Shaping a minibinder against NusB

The chemical problem at this site on the transcription antitermination protein NusB, from Aromatoleum aromaticum, was its mixed character. Tyrosine, leucine and proline side chains lay among glutamines, glutamates and accessible backbone groups, so a binder had to cover greasy patches without stranding polar groups away from water.

The target sequence: MSSKAARRRAREFALQGIYQWLLSANSMLLIEEHVSQVSGFDKADRELFISLLRGTLNNVDDLQAEFAPFIHRAVHELSPVERAILLLATHELKHNLDTPYRVIINEAIELAKSYGGTDGHRFVNGVLDKLATQLRVTEVSAGRS

The starting 63-residue minibinder: MTKEEEEKELKEFLKEFKKQFKKHGLSPKAFKMTVNIFDAMRDEISVKELKKEFKRSLDLLIR

Every structure, gain, loss and tie described here was computed, not measured. At each step, a script mutated the working design, meaning the best one so far.

Step 1 was M33F, in the binder's second helix. Predicted binding after this mutation was worse than that of the working design. The methionine had rested against target Q16, Y19 and Y115, whereas the variant could not be placed reliably. A flexible chain may have fitted between those residues more easily than a rigid ring. M33 stayed.

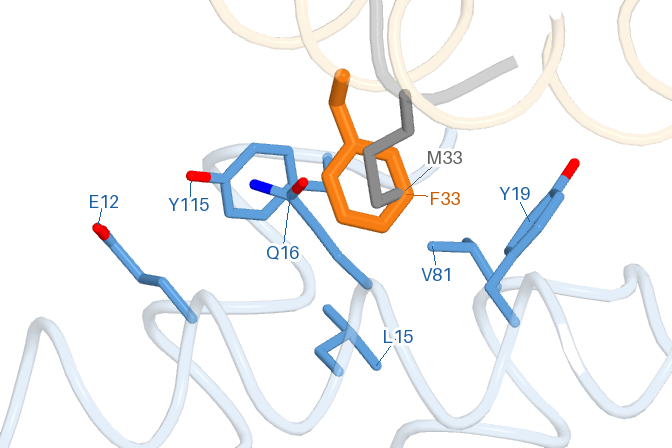
M33F near target Q16, Y19 and Y115, with the old side chain gray, the new one orange and target residues blue. These views use one predicted model apiece and draw its polar contacts as dashes; the text counts only contacts that most of the models share.

Step 2 combined M33A with S57D, in the third helix. In this variant, modelled recognition of NusB was about equal to that of the working design. Binder A33 kept target Q16 and Y115 but lost Y19, while D57 lay against target L23 and P80, where serine had only grazed L23. The binder also shifted. Its K29 traded target S114 for a salt bridge to E12, its A30 and N36 met target Y115 and V38 respectively, and its S27 and T34 lost their hydrogen bonds. Gains and losses apparently cancelled, and neither mutation was kept.

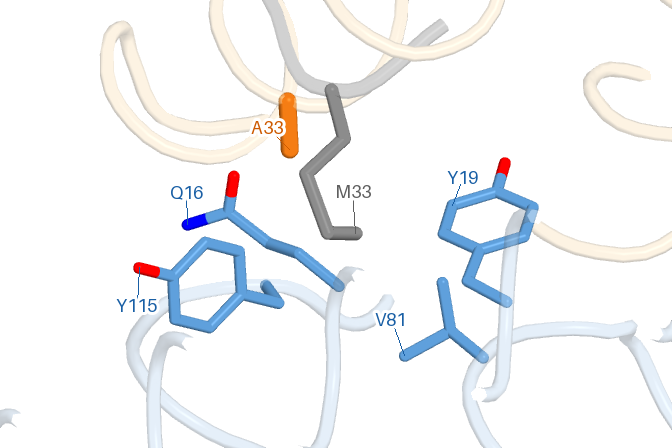
M33A beside target Q16, Y19, V81 and Y115.

In step 3, K29I and A30P, when placed in the working design, shifted predicted binding very unfavorably. In the second helix, K29 had leaned on target S114 and Y115, and A30 had brushed target Y19, V81 and Y115. No dependable pose emerged afterward. Isoleucine removed a charge and added branching, while proline removed a backbone NH and could have strained the helix. Either might have been responsible, and both were dropped.

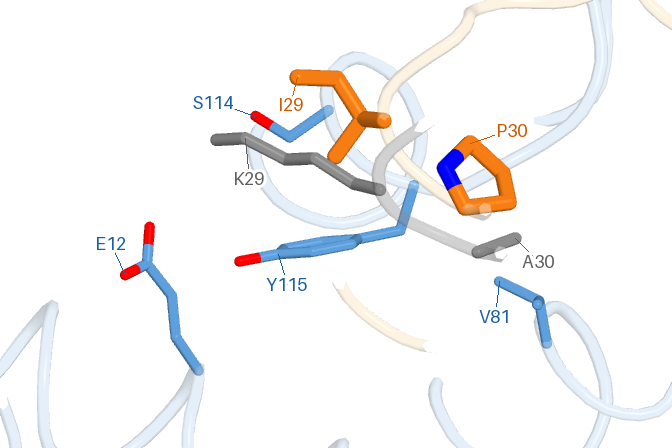
K29I and A30P with target E12, V81, S114 and Y115.

Step 4 paired T34S with S57A. For this binder, the pair was predicted to hinder binding. Serine at position 34, in the second helix, preserved the hydrogen bond to target Y19, and A57 sat more fully against target L23, so the contacts did not explain the loss. The working design was unchanged.

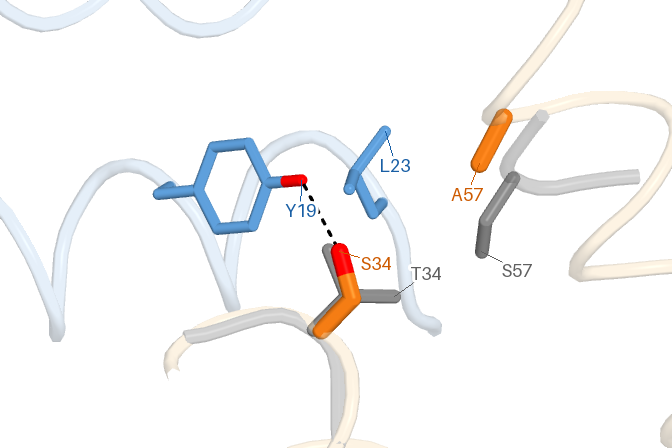
T34S and S57A alongside target Y19 and L23.

Step 5 was L61K, near the end of the third helix. Honestly, this mutant looked like a step backward in the prediction. The leucine had covered target Y19 and P80, and the lysine variant had no trustworthy placement. Putting a charge against those rings would probably have cost hydration with little in return. Leucine was retained.

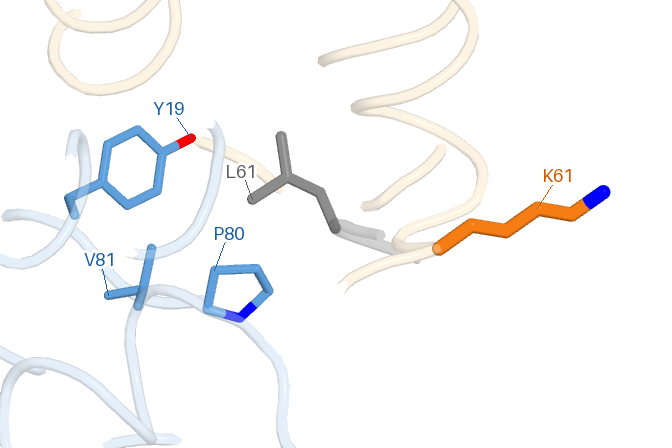
L61K, laid onto the earlier design's pose, with target Y19, P80 and V81.

Step 6 brought L61F and R63Q. My guess, going by the calculation, was that they weakened binding. Binder L61 had contacted target Y19 and P80, and the terminal R63 had lain along target E77, but the variant's pose was too uncertain to read. Phenylalanine kept the hydrophobicity in a different shape, and glutamine removed a positive charge. Their effects could not be separated, and the pair was discarded.

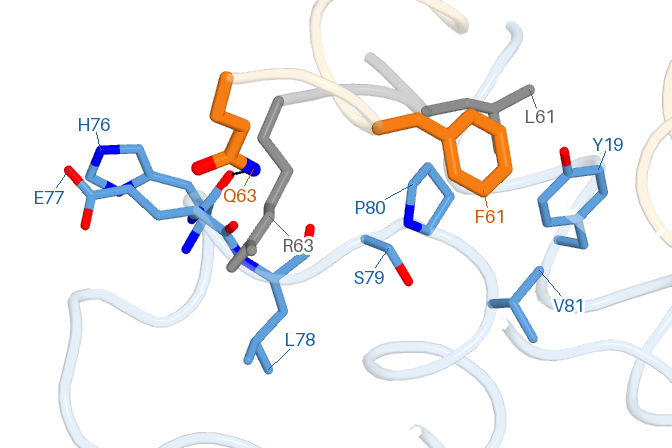
L61F and R63Q near target Y19, H76, E77 and P80.

Step 7 was L60Q, in the third helix. Computed binding afterward was on par with that of the working design. Like the leucine, glutamine touched target L23, and its amide added a hydrogen bond to the backbone of target L22. That bond may have just offset the loss of hydrophobic surface. The tie left L60 in place.

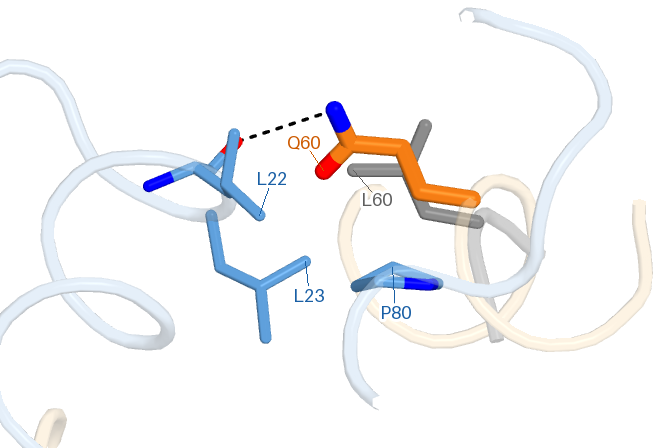
L60Q next to target L22, L23 and P80.

Step 8 was L60P. In this variant, predicted recognition of the target was poorer than in the working design. Leucine had rested on target L23, while the proline variant found no convincing pose. Proline cannot donate a helical hydrogen bond, so distortion of the third helix was a plausible cause. The mutation was dropped.

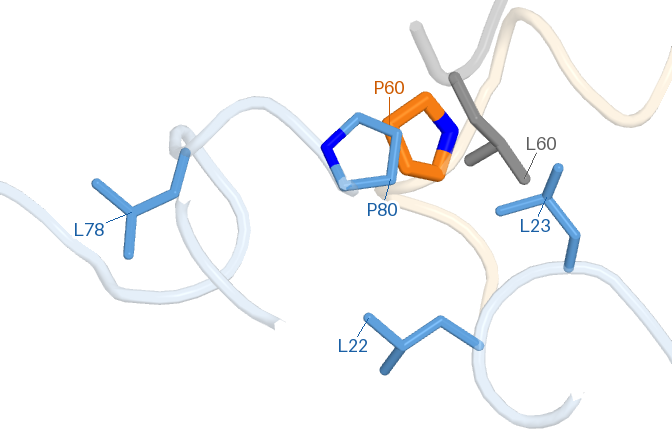
L60P with target L22, L23, L78 and P80.

In step 9, N36F and I37D, when placed in the working design's second helix, shifted modelled binding unfavorably. Binder N36 had only skimmed target Q16 and V38, whereas I37 had been seated against target Y19, Q20 and L23. The new contacts could not be assigned with confidence. A carboxylate on that partly greasy patch could have been costly, as could the bulk of the new ring. Neither was carried forward.

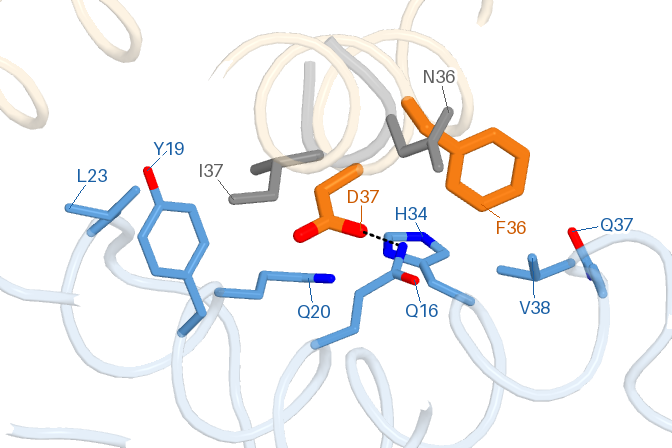
N36F and I37D among target Q16, Y19, Q20, L23 and V38.

Step 10 was K29Y. For this binder, the mutation was expected to hinder binding. The lysine had run alongside target S114 and Y115, and the tyrosine variant gave no reliable arrangement. With target E12 nearby, a slender, positive side chain probably suited the spot better than a neutral ring. K29 remained.

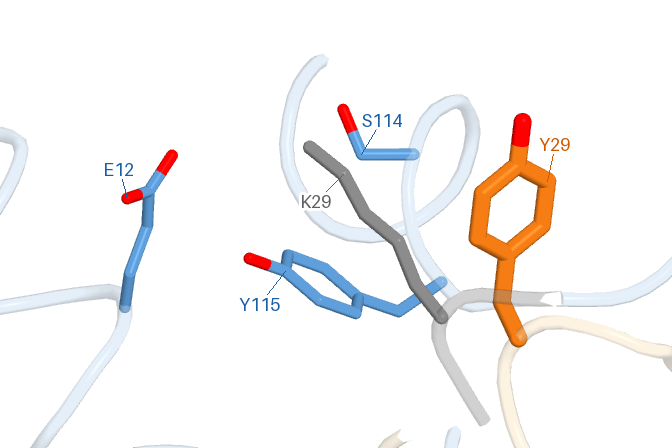
K29Y beside target E12, S114 and Y115.

Step 11 combined S57A and R63Q. Honestly, this mutant looked like an improvement in predicted binding. Alanine grazed target L23 much as serine had, while position 63 exchanged its contact with target E77 for a hydrogen bond to the backbone of target H76. Binder I37 lost its contact with target L23. The new bond may have secured the tail, and alanine may have steadied the third helix, but neither mutation was tested alone. Each had already appeared in a losing pair, which showed why a pair's result should not be pinned on both members. This variant became the working design.

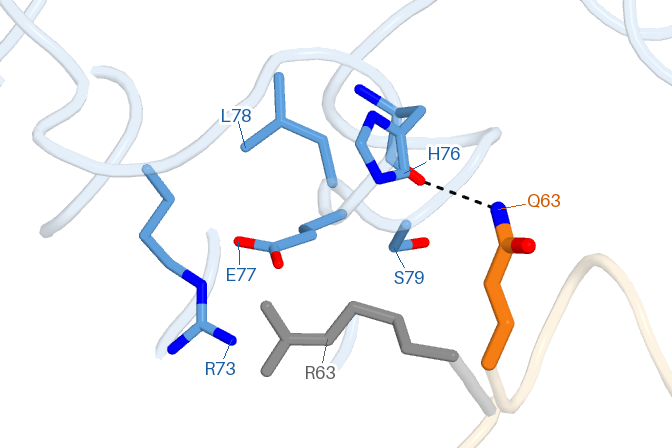
R63Q with target R73, H76, E77, L78 and S79.

Step 12 was F21M, in the first helix. My reading of the prediction was that it weakened binding. The phenylalanine had made no consistent contact with NusB, and methionine merely brushed target Y19. The interface offered little explanation, though the ring may have supported the binder's own fold. F21 was kept.

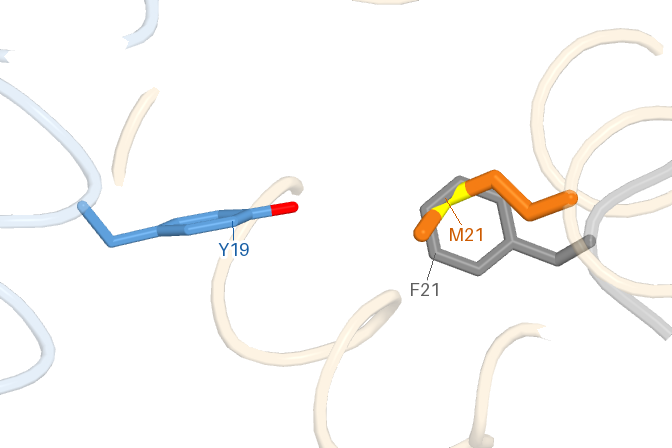
F21M and target Y19.

Step 13 paired M33Y with A57G. Predicted binding after these mutations was far worse than that of the working design. Binder M33 had nestled among target Q16, Y19 and Y115, with A57 just reaching target L23, and the variant could not be positioned with any certainty. Tyrosine may have posed the same shape problem as phenylalanine in step 1, and glycine could have loosened the third helix. Both were rejected.

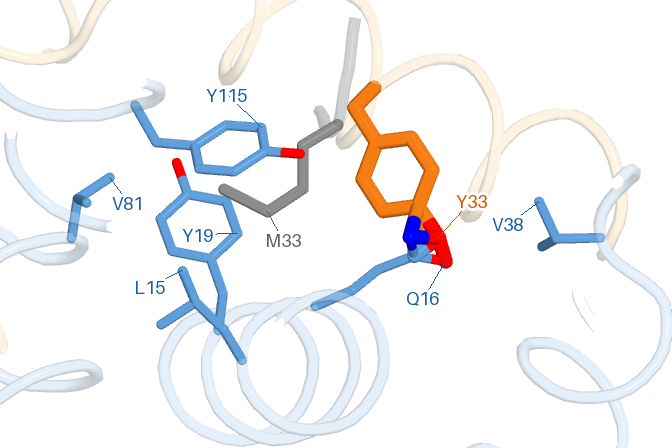
M33Y among target L15, Q16, Y19 and Y115.

Step 14 introduced A57L and L61N. In this variant, computed recognition of NusB roughly equalled that of the working design. The larger L57 settled onto target L23, as did binder I37 again. Binder N61 still touched target P80 and now hydrogen-bonded to target Y19, which leucine had simply covered. A neutral polar residue thus seemed tolerable at position 61, at least with L57 present. The pair was not adopted.

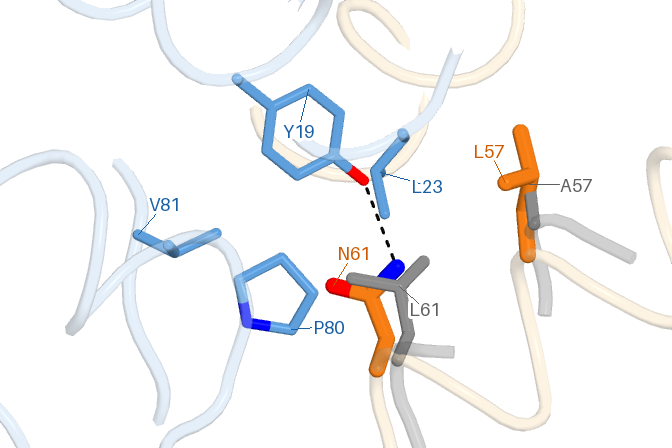
A57L and L61N near target Y19, L23, P80 and V81.

In step 15, K29W and Q63H, when placed in the working design, shifted expected binding sharply for the worse. Where lysine had met target S114 and Y115, tryptophan spread across target L15, Q16, Y19, V81 and Y115. Histidine lost the backbone bond to target H76 and only skimmed that residue and E77. Binder I37 regained target L23, but binder M33, A40 and L60 lost target Y115, H34 and L23 respectively. The large ring may have gained its contacts at the expense of other residues, although the lost tail bond could also have mattered. Neither mutation survived.

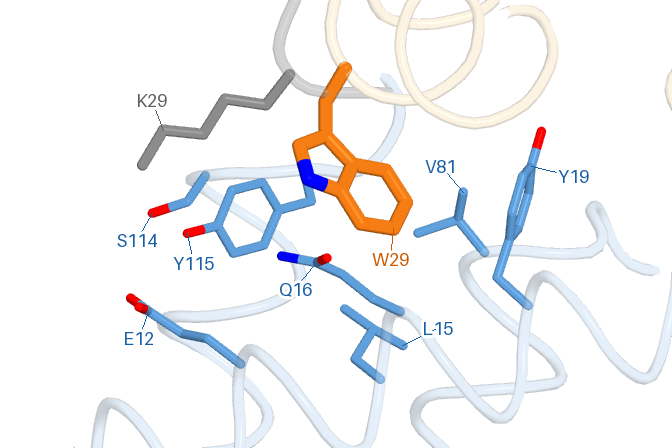
K29W with target L15, Q16, Y19, V81, S114 and Y115.

Step 16 was L60V. For this binder, the mutation hindered binding in the model. Valine still reached target L23, as leucine had, but binder S27 no longer rested against target Y115. Since glutamine had been tolerated and proline had not, helix compatibility may have mattered more here than greasiness, and valine, branched beside the backbone, is a poorer helix former. Leucine stayed.

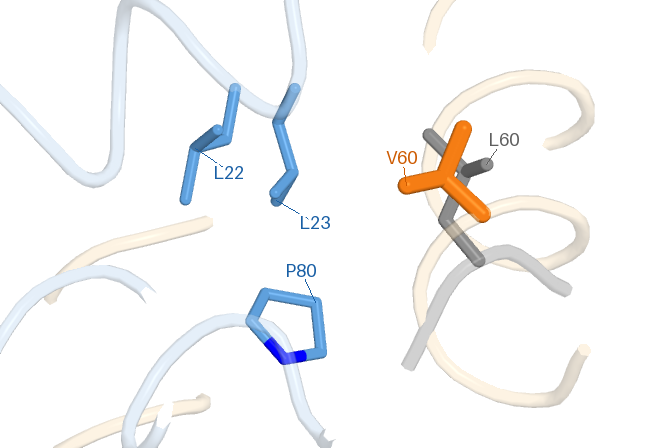
L60V alongside target L22, L23 and P80.

Step 17 was A30S. Honestly, the modelled mutant looked like a wash. Serine made the same glancing contacts as alanine with target Y19, V81 and Y115, and binder I37 recovered target L23. The hydroxyl apparently fitted but found no bonding partner on NusB, and the working design kept alanine.

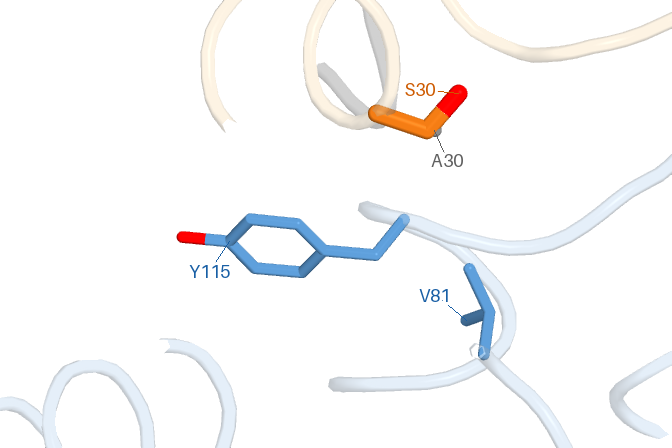
A30S next to target V81 and Y115.

Step 18 was I37T. My guess from the prediction was that it strengthened binding greatly. Isoleucine had lain against target Y19 and Q20, while threonine kept only Q20. Elsewhere, binder K29 gained a salt bridge to target E12, and binder L60 came away from target L23. A smaller, more polar residue may have suited the neighboring glutamine and let the second helix settle so that the charges paired. The mutation was kept.

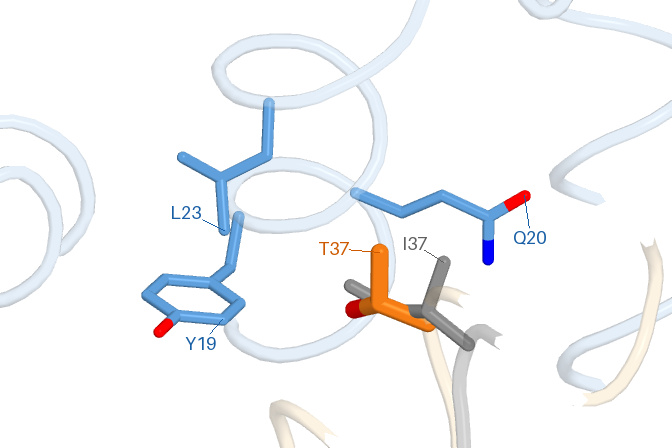
I37T beside target Y19, Q20 and L23.

The best design overall carried I37T, S57A and R63Q. It was predicted to bind far better than the start, with a confidently modelled interface.

Its sequence: MTKEEEEKELKEFLKEFKKQFKKHGLSPKAFKMTVNTFDAMRDEISVKELKKEFKRALDLLIQ

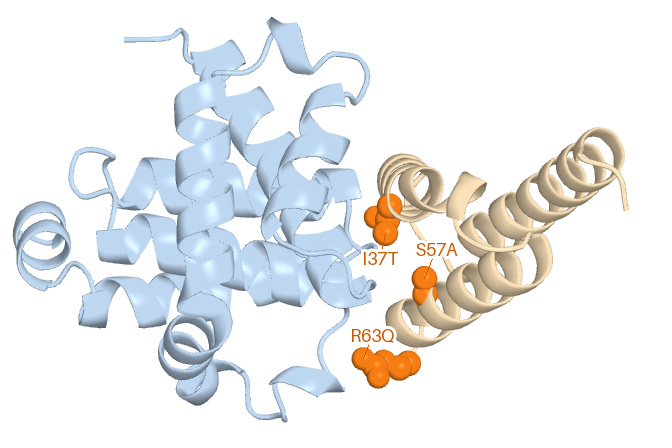
The whole final complex, with the target pale blue, the binder pale orange and the side chains changed by I37T, S57A and R63Q as orange spheres.

In that model, the binder's second helix and the loop before it carried much of the interface. Binder S27 hydrogen-bonded to the target backbone at S114 and Y115, K29 paired with target E12, and M33 lay among target L15, Q16, Y19 and Y115. Binder T34 and N36 hydrogen-bonded to target Y19 and Q16 respectively, while T37 met target Q20 and A40 met target H34. From the third helix, R56 bonded to the backbone of target L23, A57 rested on that leucine, and L60 and L61 covered target P80. Binder Q63 bonded to the target backbone from H76 to L78.

For a binder to this site, the predictions favored a flexible positive residue at 29, a flexible hydrophobe at 33, a small residue at 30 and, most clearly, threonine over isoleucine at 37. They favored alanine at 57 and glutamine at 63 as a pair. Leucine served at 60 and 61, with glutamine tolerated at 60, and asparagine at 61 when accompanied by L57. They argued against aromatic rings at 29 and 33, lysine at 61, proline or valine at 60, and methionine in place of F21. Overall, they suggested matching each side chain to the shape and polarity of its patch, since extra bulk alone brought no predicted gain.